User: What chemical problem does this site on Immunity protein 50, from Streptomyces, pose for a 63-residue minibinder?

Target: MQWITLLNNPEGINAIYLQDPPDLHGVRIHEVSLQVEGPTLKLRFDLPAHPDHPPRKWLAQKYNTVQVELSFSGLKSISLSGFGTDISTDVSLTGEDGVNVKATSAGFHLQANATTAFVSKLSAYANEL

Starting binder: DEDKDKYFLELIIYNPDGKPYVELNMWDSDGDVVLKLVFDAEQNKDIVDEIIEIFQQILEQFQ

Backbone model:
Amino acid sequence: MQWITLLNNPEGINAIYLQDPPDLHGVRIHEVSLQVEGPTLKLRFDLPAHPDHPPRKWLAQKYNTVQVELSFSGLKSISLSGFGTDISTDVSLTGEDGVNVKATSAGFHLQANATTAFVSKLSAYANEL
Amino acid sequence: DEDKDKYFLELIIYNPDGKPYVELNMWDSDGDVVLKLVFDAEQNKDIVDEIIEIFQQILEQFQ
């Protein structure tokens, strides 16, 4: 479990899981955003495990799926190619010369190096199990 | 000098209903949109790949 330790602000994610947050295997990526300011890469995806310590508001709404937006700021390099109808991929973060992110699957390739990574959005919704 | 005439450029790749779209947005420092292009990525796969490649080149210019 390394990806959470590479984030500048892990507290929000750690608060909704009693143990370790899930590894990022088979993650469904909803959005990839590249912004010139920064430069910044943003990834929005669902966490592969339901929260086991959700806020009361999430319980009341019967939300069972956590959605995270990670921002990688101060991009030093970016390689992005392909994009399919559904992106389900493993997402790997490593801490070499800042933060590195890699997500590669059939038809999709993303690799980036950035100065810092942080959670820019954390939300939930109800998904059919 | 370039800090005073800032433009914000964003490329968004998303698939809200299982169909992939690519969106290119540019706005000025006042928040006014000066460019917005949206492509159905299934219908325009080759063009979308070229747009992604061009955007990566643009990002290298703004480092």

Advisor: The binder must pair its first strand with an exposed target strand through backbone hydrogen bonds, while fitting its helix against a mix of greasy and polar side chains. All structures and binding outcomes here are computed, not measured.

User: The first round changes phenylalanine 8 to leucine, glutamate 10 to arginine, glycine 18 to glutamate and leucine 59 to methionine. On the target, Phe8 touches Glu37, Glu10 hydrogen-bonds to Ser33 and Gln35, Gly18 grazes Thr85, and Leu59 meets Leu34, Val36 and Pro39. How does predicted affinity change?

Advisor: It holds about steady, so the starting design remains the running best. Arg10 gives up the hydrogen bonds and Met59 shifts toward the target's Pro39 and Leu75. The binder's Asp17 gains a salt bridge to the target's Arg28, so gains and losses may cancel.

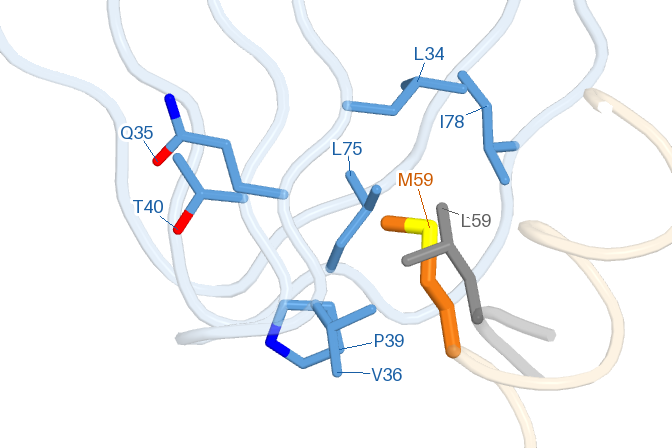
Leucine 59 to methionine near target Val36, Pro39 and Leu75, with the old side chain gray, the new orange and target residues blue. Throughout, dashed lines are the polar contacts of just the one model drawn; the text goes by what most predictions agree on, which may be fewer bonds.

User: Isoleucine 12 to tryptophan and leucine 59 to alanine alter residues touching the target's Glu31 and its Leu34 patch, respectively. Does the variant gain or lose predicted affinity?

Advisor: It loses affinity, and no reliable pose emerges. Tryptophan may crowd the strand, or alanine may leave the greasy patch uncovered.

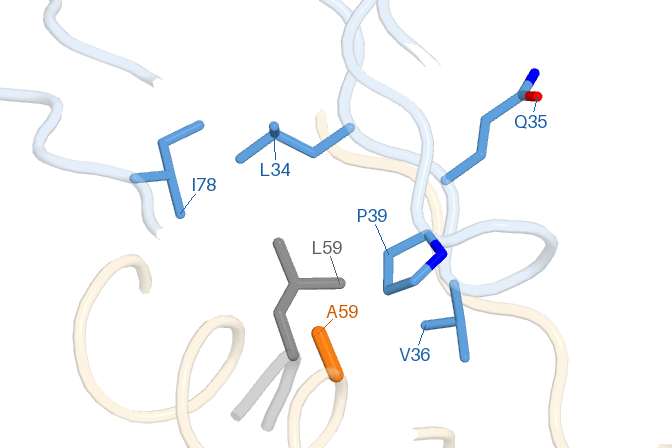
Leucine 59 to alanine near target Leu34, Val36 and Pro39.

User: Phe8 lies against the target's Glu37, and Asp49 brushes its Gly82. Do phenylalanine 8 to tyrosine and aspartate 49 to glutamate favour binding?

Advisor: They disfavour it in the prediction, leaving the pose uncertain. The contacts don't explain why such mild substitutions hurt.

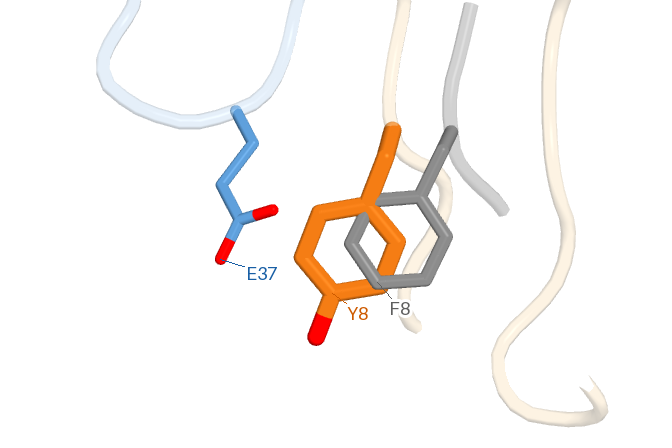
Phenylalanine 8 to tyrosine beside target Glu37, overlaid on the earlier pose.

User: The binder's Pro20 rests on the target's Phe83 and Gly84. Which way, if any, does proline 20 to aspartate move predicted binding?

Advisor: Downward, with no dependable pose. A carboxylate probably sheds water here without finding a compensating partner.

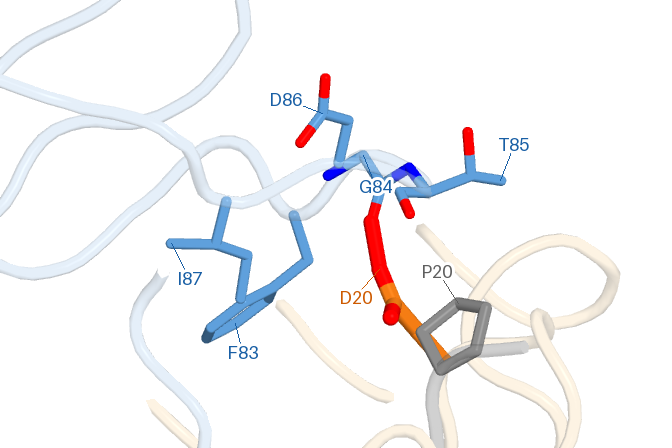
Proline 20 to aspartate near target Phe83, Gly84 and Asp86.

User: Ile13 pairs with the target's Val32 backbone and touches Phe83, while Tyr14 contacts its Glu31. True or false: isoleucine 13 to lysine with tyrosine 14 to tryptophan boosts predicted affinity.

Advisor: False; it drops, and the pose is unresolved. Burying lysine's charge is a plausible cause, though tryptophan may contribute.

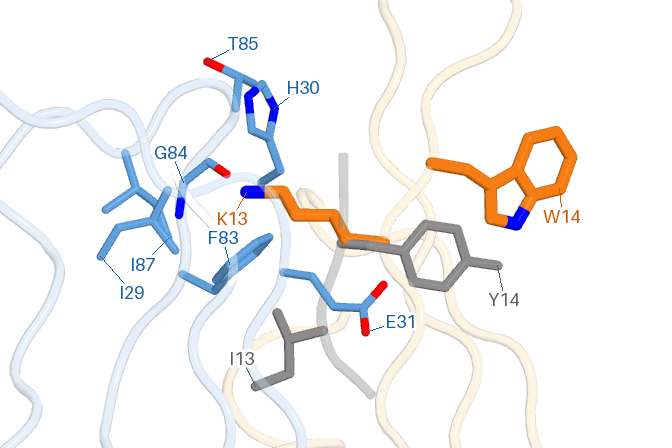
Isoleucine 13 to lysine and tyrosine 14 to tryptophan near target Glu31 and Phe83, overlaid on the earlier pose.

User: Next come leucine 9 to valine, glutamate 10 to glutamine, leucine 11 to serine and isoleucine 13 to methionine, all facing the target strand from Val32 to Val36. Do they strengthen or weaken the modelled complex?

Advisor: They weaken it, and no trustworthy pose remains. Serine may strip hydrophobic cover from the target's Leu34, but no substitution is isolated.

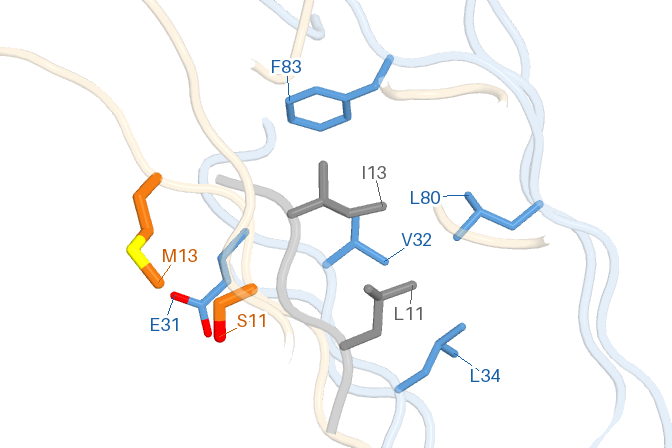
Isoleucine 13 to methionine and leucine 11 to serine near target Leu34 and Phe83, overlaid on the earlier pose.

User: Describe the predicted effect of proline 20 to alanine, at the contact with the target's Phe83 and Gly84.

Advisor: Predicted affinity rises, making this the running best. Ala20 meets the target's Gly84 and Thr85, and the binder's Asn15 adds a hydrogen bond to the target's Ile29 backbone, although some helix contacts fade. A small, uncharged residue probably lets the loops settle together.

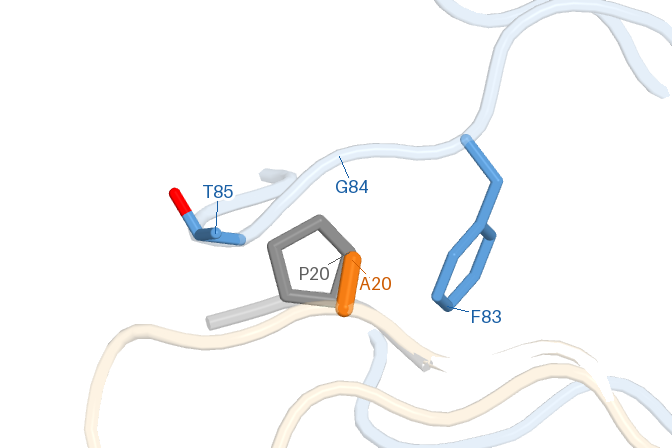
Proline 20 to alanine beside target Phe83, Gly84 and Thr85.

User: Ile12 leans on the target's Glu31. Does isoleucine 12 to valine gain or lose predicted affinity?

Advisor: Neither, and it is not kept. Valine preserves the contact, suggesting that isoleucine's extra carbon adds little.

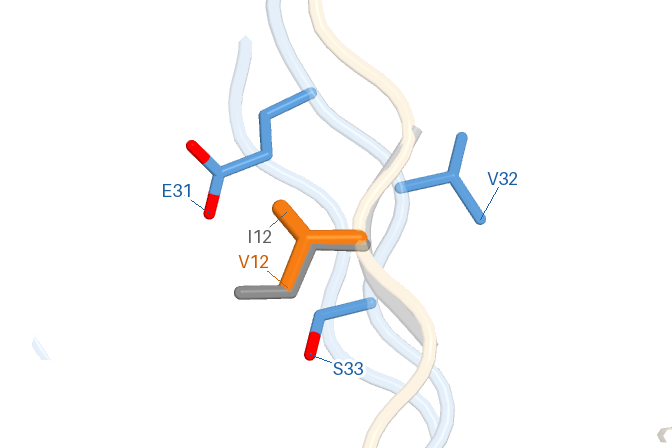
Isoleucine 12 to valine beside target Glu31 and Ser33.

User: Phe8 touches the target's Glu37, and Ile13 its Phe83. Do phenylalanine 8 to aspartate and isoleucine 13 to leucine favour binding?

Advisor: They favour it in the prediction, and both join the running best. Asp8 hydrogen-bonds to the target's Gln35 and Glu37 backbone, despite the like charge nearby, while Glu10 loses its hydrogen bonds. Leu13 reaches the target's Leu80 as well as Phe83. Either substitution could explain the gain.

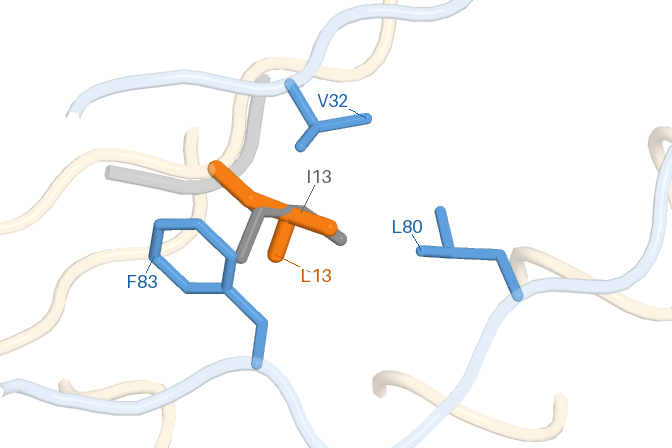
Isoleucine 13 to leucine among target Val32, Leu80 and Phe83.

User: Glu42 now touches the target's Gly84, and Phe62 its Pro39. In what direction do glutamate 42 to glycine and phenylalanine 62 to valine move predicted binding?

Advisor: Downward. Gly42 makes no lasting contact, and Val62 meets the target's Val36 instead. Both shrink, so lost packing is a likely cost.

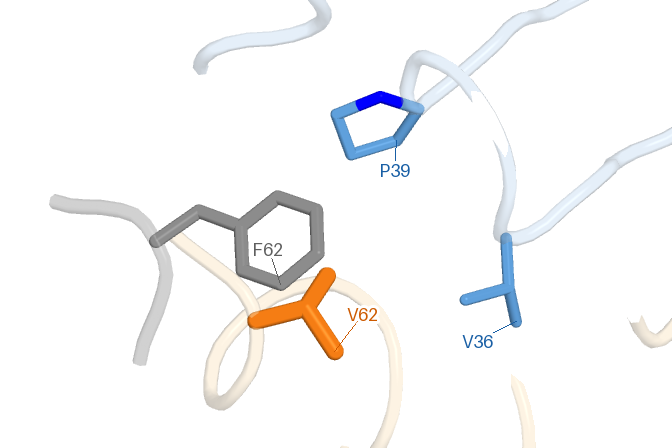
Phenylalanine 62 to valine near target Val36 and Pro39.

User: Leu13 contacts the target's Leu80 and Phe83, and Phe62 its Pro39. True or false: leucine 13 to valine with phenylalanine 62 to tryptophan raises predicted affinity.

Advisor: False; it falls. Trp62 spans the target's Val36 and Pro39, but Val13 no longer reaches Leu80. Valine may be too short, or tryptophan too bulky.

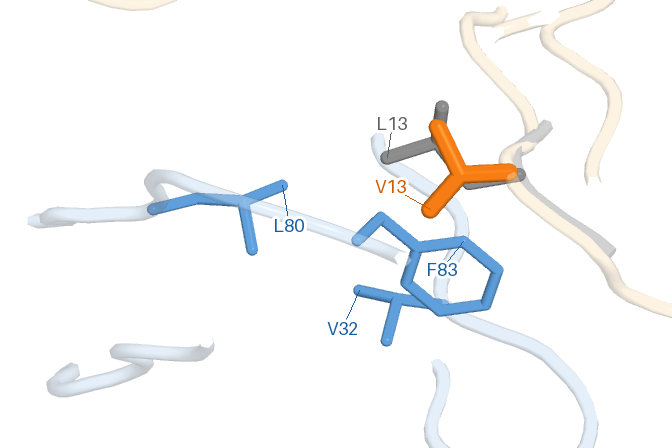
Leucine 13 to valine among target Val32, Leu80 and Phe83.

User: Consider tyrosine 14 to isoleucine, glycine 18 to asparagine, phenylalanine 55 to aspartate and glutamine 56 to histidine. On the target, Tyr14 touches Glu31, Gly18 skims Thr85, Phe55 covers Leu34 through Val36, and Gln56 hydrogen-bonds to Ile78's backbone. Is the modelled complex stronger or weaker?

Advisor: Far weaker, with no credible pose. Placing aspartate against greasy side chains is the main suspect, though the others may contribute.

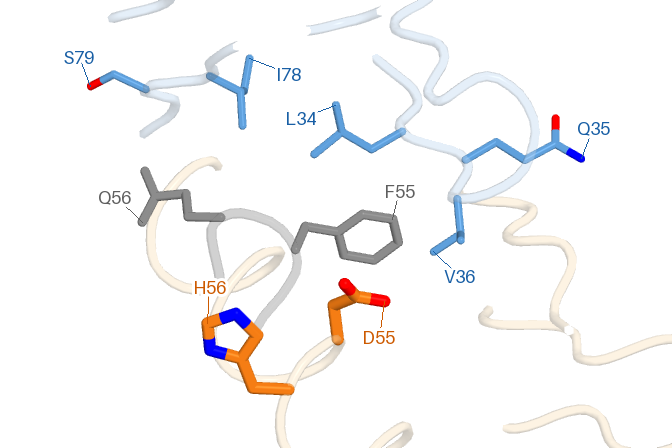
Phenylalanine 55 to aspartate and glutamine 56 to histidine near target Leu34, Val36 and Ile78, overlaid on the earlier pose.

User: Take glutamate 42 to aspartate, glutamine 56 to asparagine, leucine 59 to asparagine and phenylalanine 62 to tyrosine. The old residues touch the target's Gly84, Ile78, Pro39–Leu75 patch and Pro39, respectively. What happens to predicted affinity?

Advisor: It falls sharply. Asn56 loses the backbone hydrogen bond, Asn59 retains only the target's Ile78, Tyr62 loses steady contact and Asp42 merely grazes the target's Phe83. The helix probably becomes too polar for this surface.

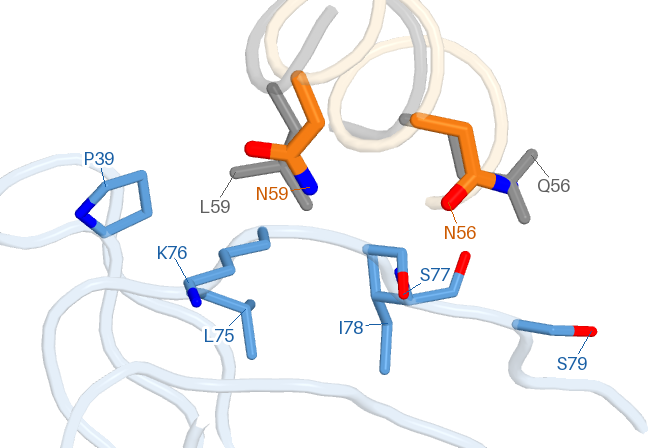
Leucine 59 to asparagine and glutamine 56 to asparagine near target Pro39, Leu75 and Ile78.

User: The binder's Gln63 hydrogen-bonds to the target's Lys76 backbone. Does glutamine 63 to methionine gain or lose predicted affinity?

Advisor: It gains, and becomes the running best. Met63 lies along the target's Leu75, Lys76, Ser77 and Ile78, while the binder's Gln56 regains a hydrogen bond to the target's Leu80 backbone. Broader nonpolar packing apparently outweighs the bond given up.

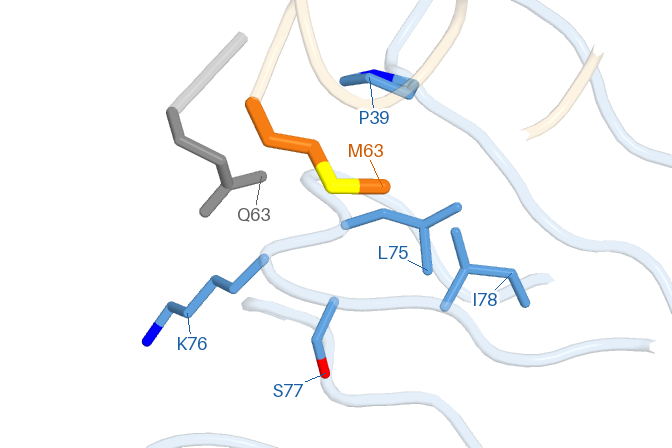
Glutamine 63 to methionine near target Leu75, Lys76 and Ile78, with the old binder overlaid on the new pose.

User: Glu10 now only brushes the target's Leu34 and Gln35. Does glutamate 10 to glutamine favour binding?

Advisor: It seems to make little predicted difference, and is set aside. Gln10 rests against the target's Gln35, where charge appears unimportant.

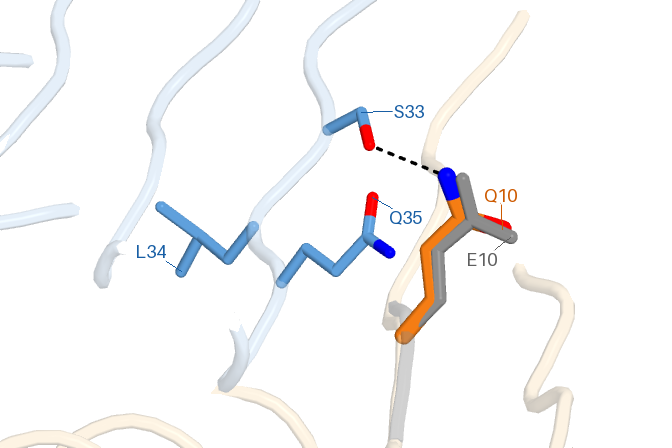
Glutamate 10 to glutamine beside target Ser33 and Gln35.

User: Leu13 sits among the target's Val32, Leu80 and Phe83, and Glu60 grazes its Ile78. Where do leucine 13 to glutamate and glutamate 60 to glutamine move predicted binding?

Advisor: Steeply downward, with no reliable pose. As with lysine, a charge in this hydrophobic pocket is the likely cause, though again it is not isolated.

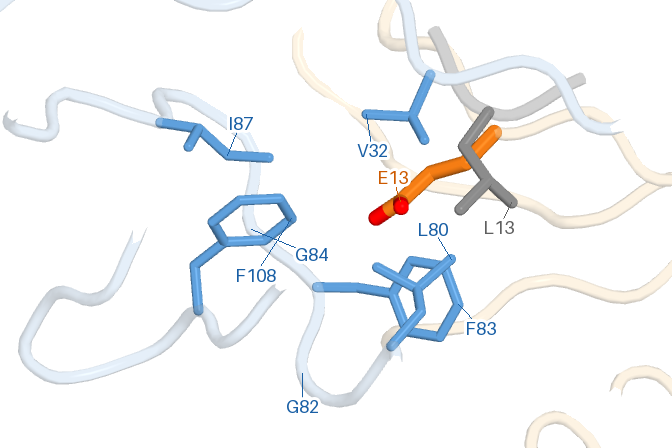
Leucine 13 to glutamate among target Val32, Leu80 and Phe83.

User: Leu9 meets the target's Val36 with both backbone and side chain. True or false: leucine 9 to alanine boosts predicted affinity.

Advisor: False; it stays about level, and the running best stands. Ala9 loses the packing but keeps the backbone hydrogen bond, which seems to matter more.

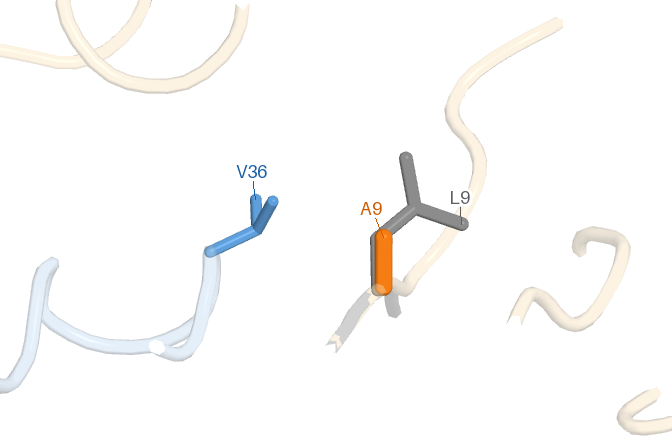
Leucine 9 to alanine beside target Val36.

User: Asn15 hydrogen-bonds to the target's backbone at Ile29, His30 and Gly84. Does asparagine 15 to leucine strengthen or weaken the modelled complex?

Advisor: It weakens it. Leu15 keeps the His30 backbone pairing and touches the target's Phe83 and Thr85, but lacks an amide side chain. Losing the other hydrogen bonds probably explains the drop.

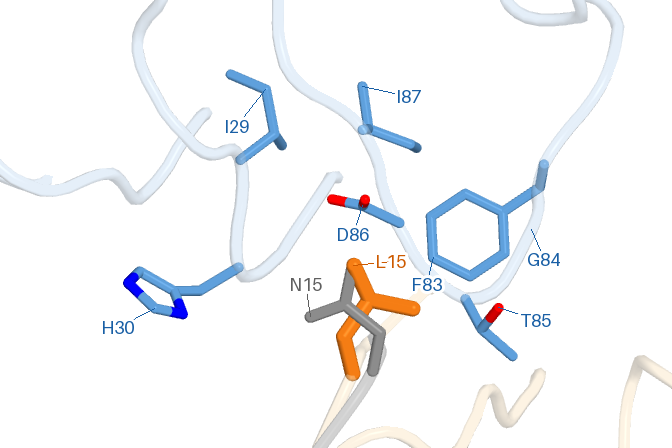
Asparagine 15 to leucine near target Ile29, His30 and Gly84.

User: This round combines leucine 9 to alanine, glutamate 10 to glutamine, valine 22 to leucine and glutamate 60 to lysine. Leu9 contacts the target's Val36, Glu10 and Glu60 graze its Gln35 and Ile78, and Val22 has no steady contact. How does predicted affinity change?

Advisor: It rises, giving a new running best. Ala9 keeps its backbone bond, Gln10 meets the target's Gln35, Lys60 lies against its Ile78, and Leu22 stays off the interface. Ala9 and Gln10 are each neutral alone, so the gain may come from Lys60, Leu22 or the combination.

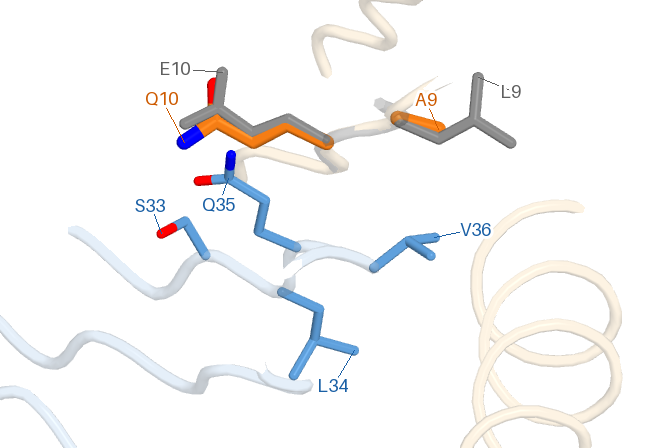
Leucine 9 to alanine and glutamate 10 to glutamine beside target Gln35 and Val36.

User: Which design is best overall?

Advisor: That one, which carries Asp8, Ala9, Gln10, Leu13, Ala20, Leu22, Lys60 and Met63. Its predicted binding is far better than the starting design's, and its interface is modelled with confidence.

Final binder: DEDKDKYDAQLILYNPDGKAYLELNMWDSDGDVVLKLVFDAEQNKDIVDEIIEIFQQILKQFM

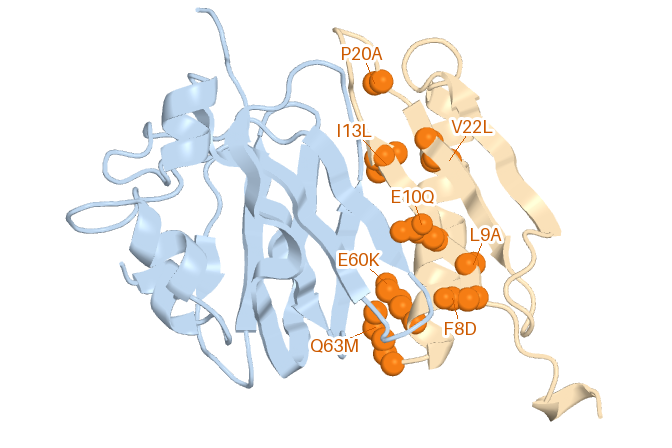
The final complex, with the target pale blue, the binder pale orange and substituted side chains as orange spheres.

User: What does this target want from a binder?

Advisor: The predictions favour backbone pairing from binder positions 9, 11, 13 and 15 to the target's Val36, Leu34, Val32 and His30. Position 13 suits leucine against the target's Phe83, position 15 suits asparagine's hydrogen-bonding amide, and position 20 suits a small, uncharged alanine. Positions 9, 10 and 12 tolerate modest changes.

Along the helix, they favour hydrophobic residues at 55, 59 and 62 over the target's Leu34, Val36 and Pro39, glutamine at 56 to reach its backbone, and methionine at 63 beside its Leu75 and Ile78.

They argue against aspartate at 20 and leucine at 15. Less certainly, since these come with other substitutions, they disfavour charge at 13 or 55 and small or polar residues at 11 or 59.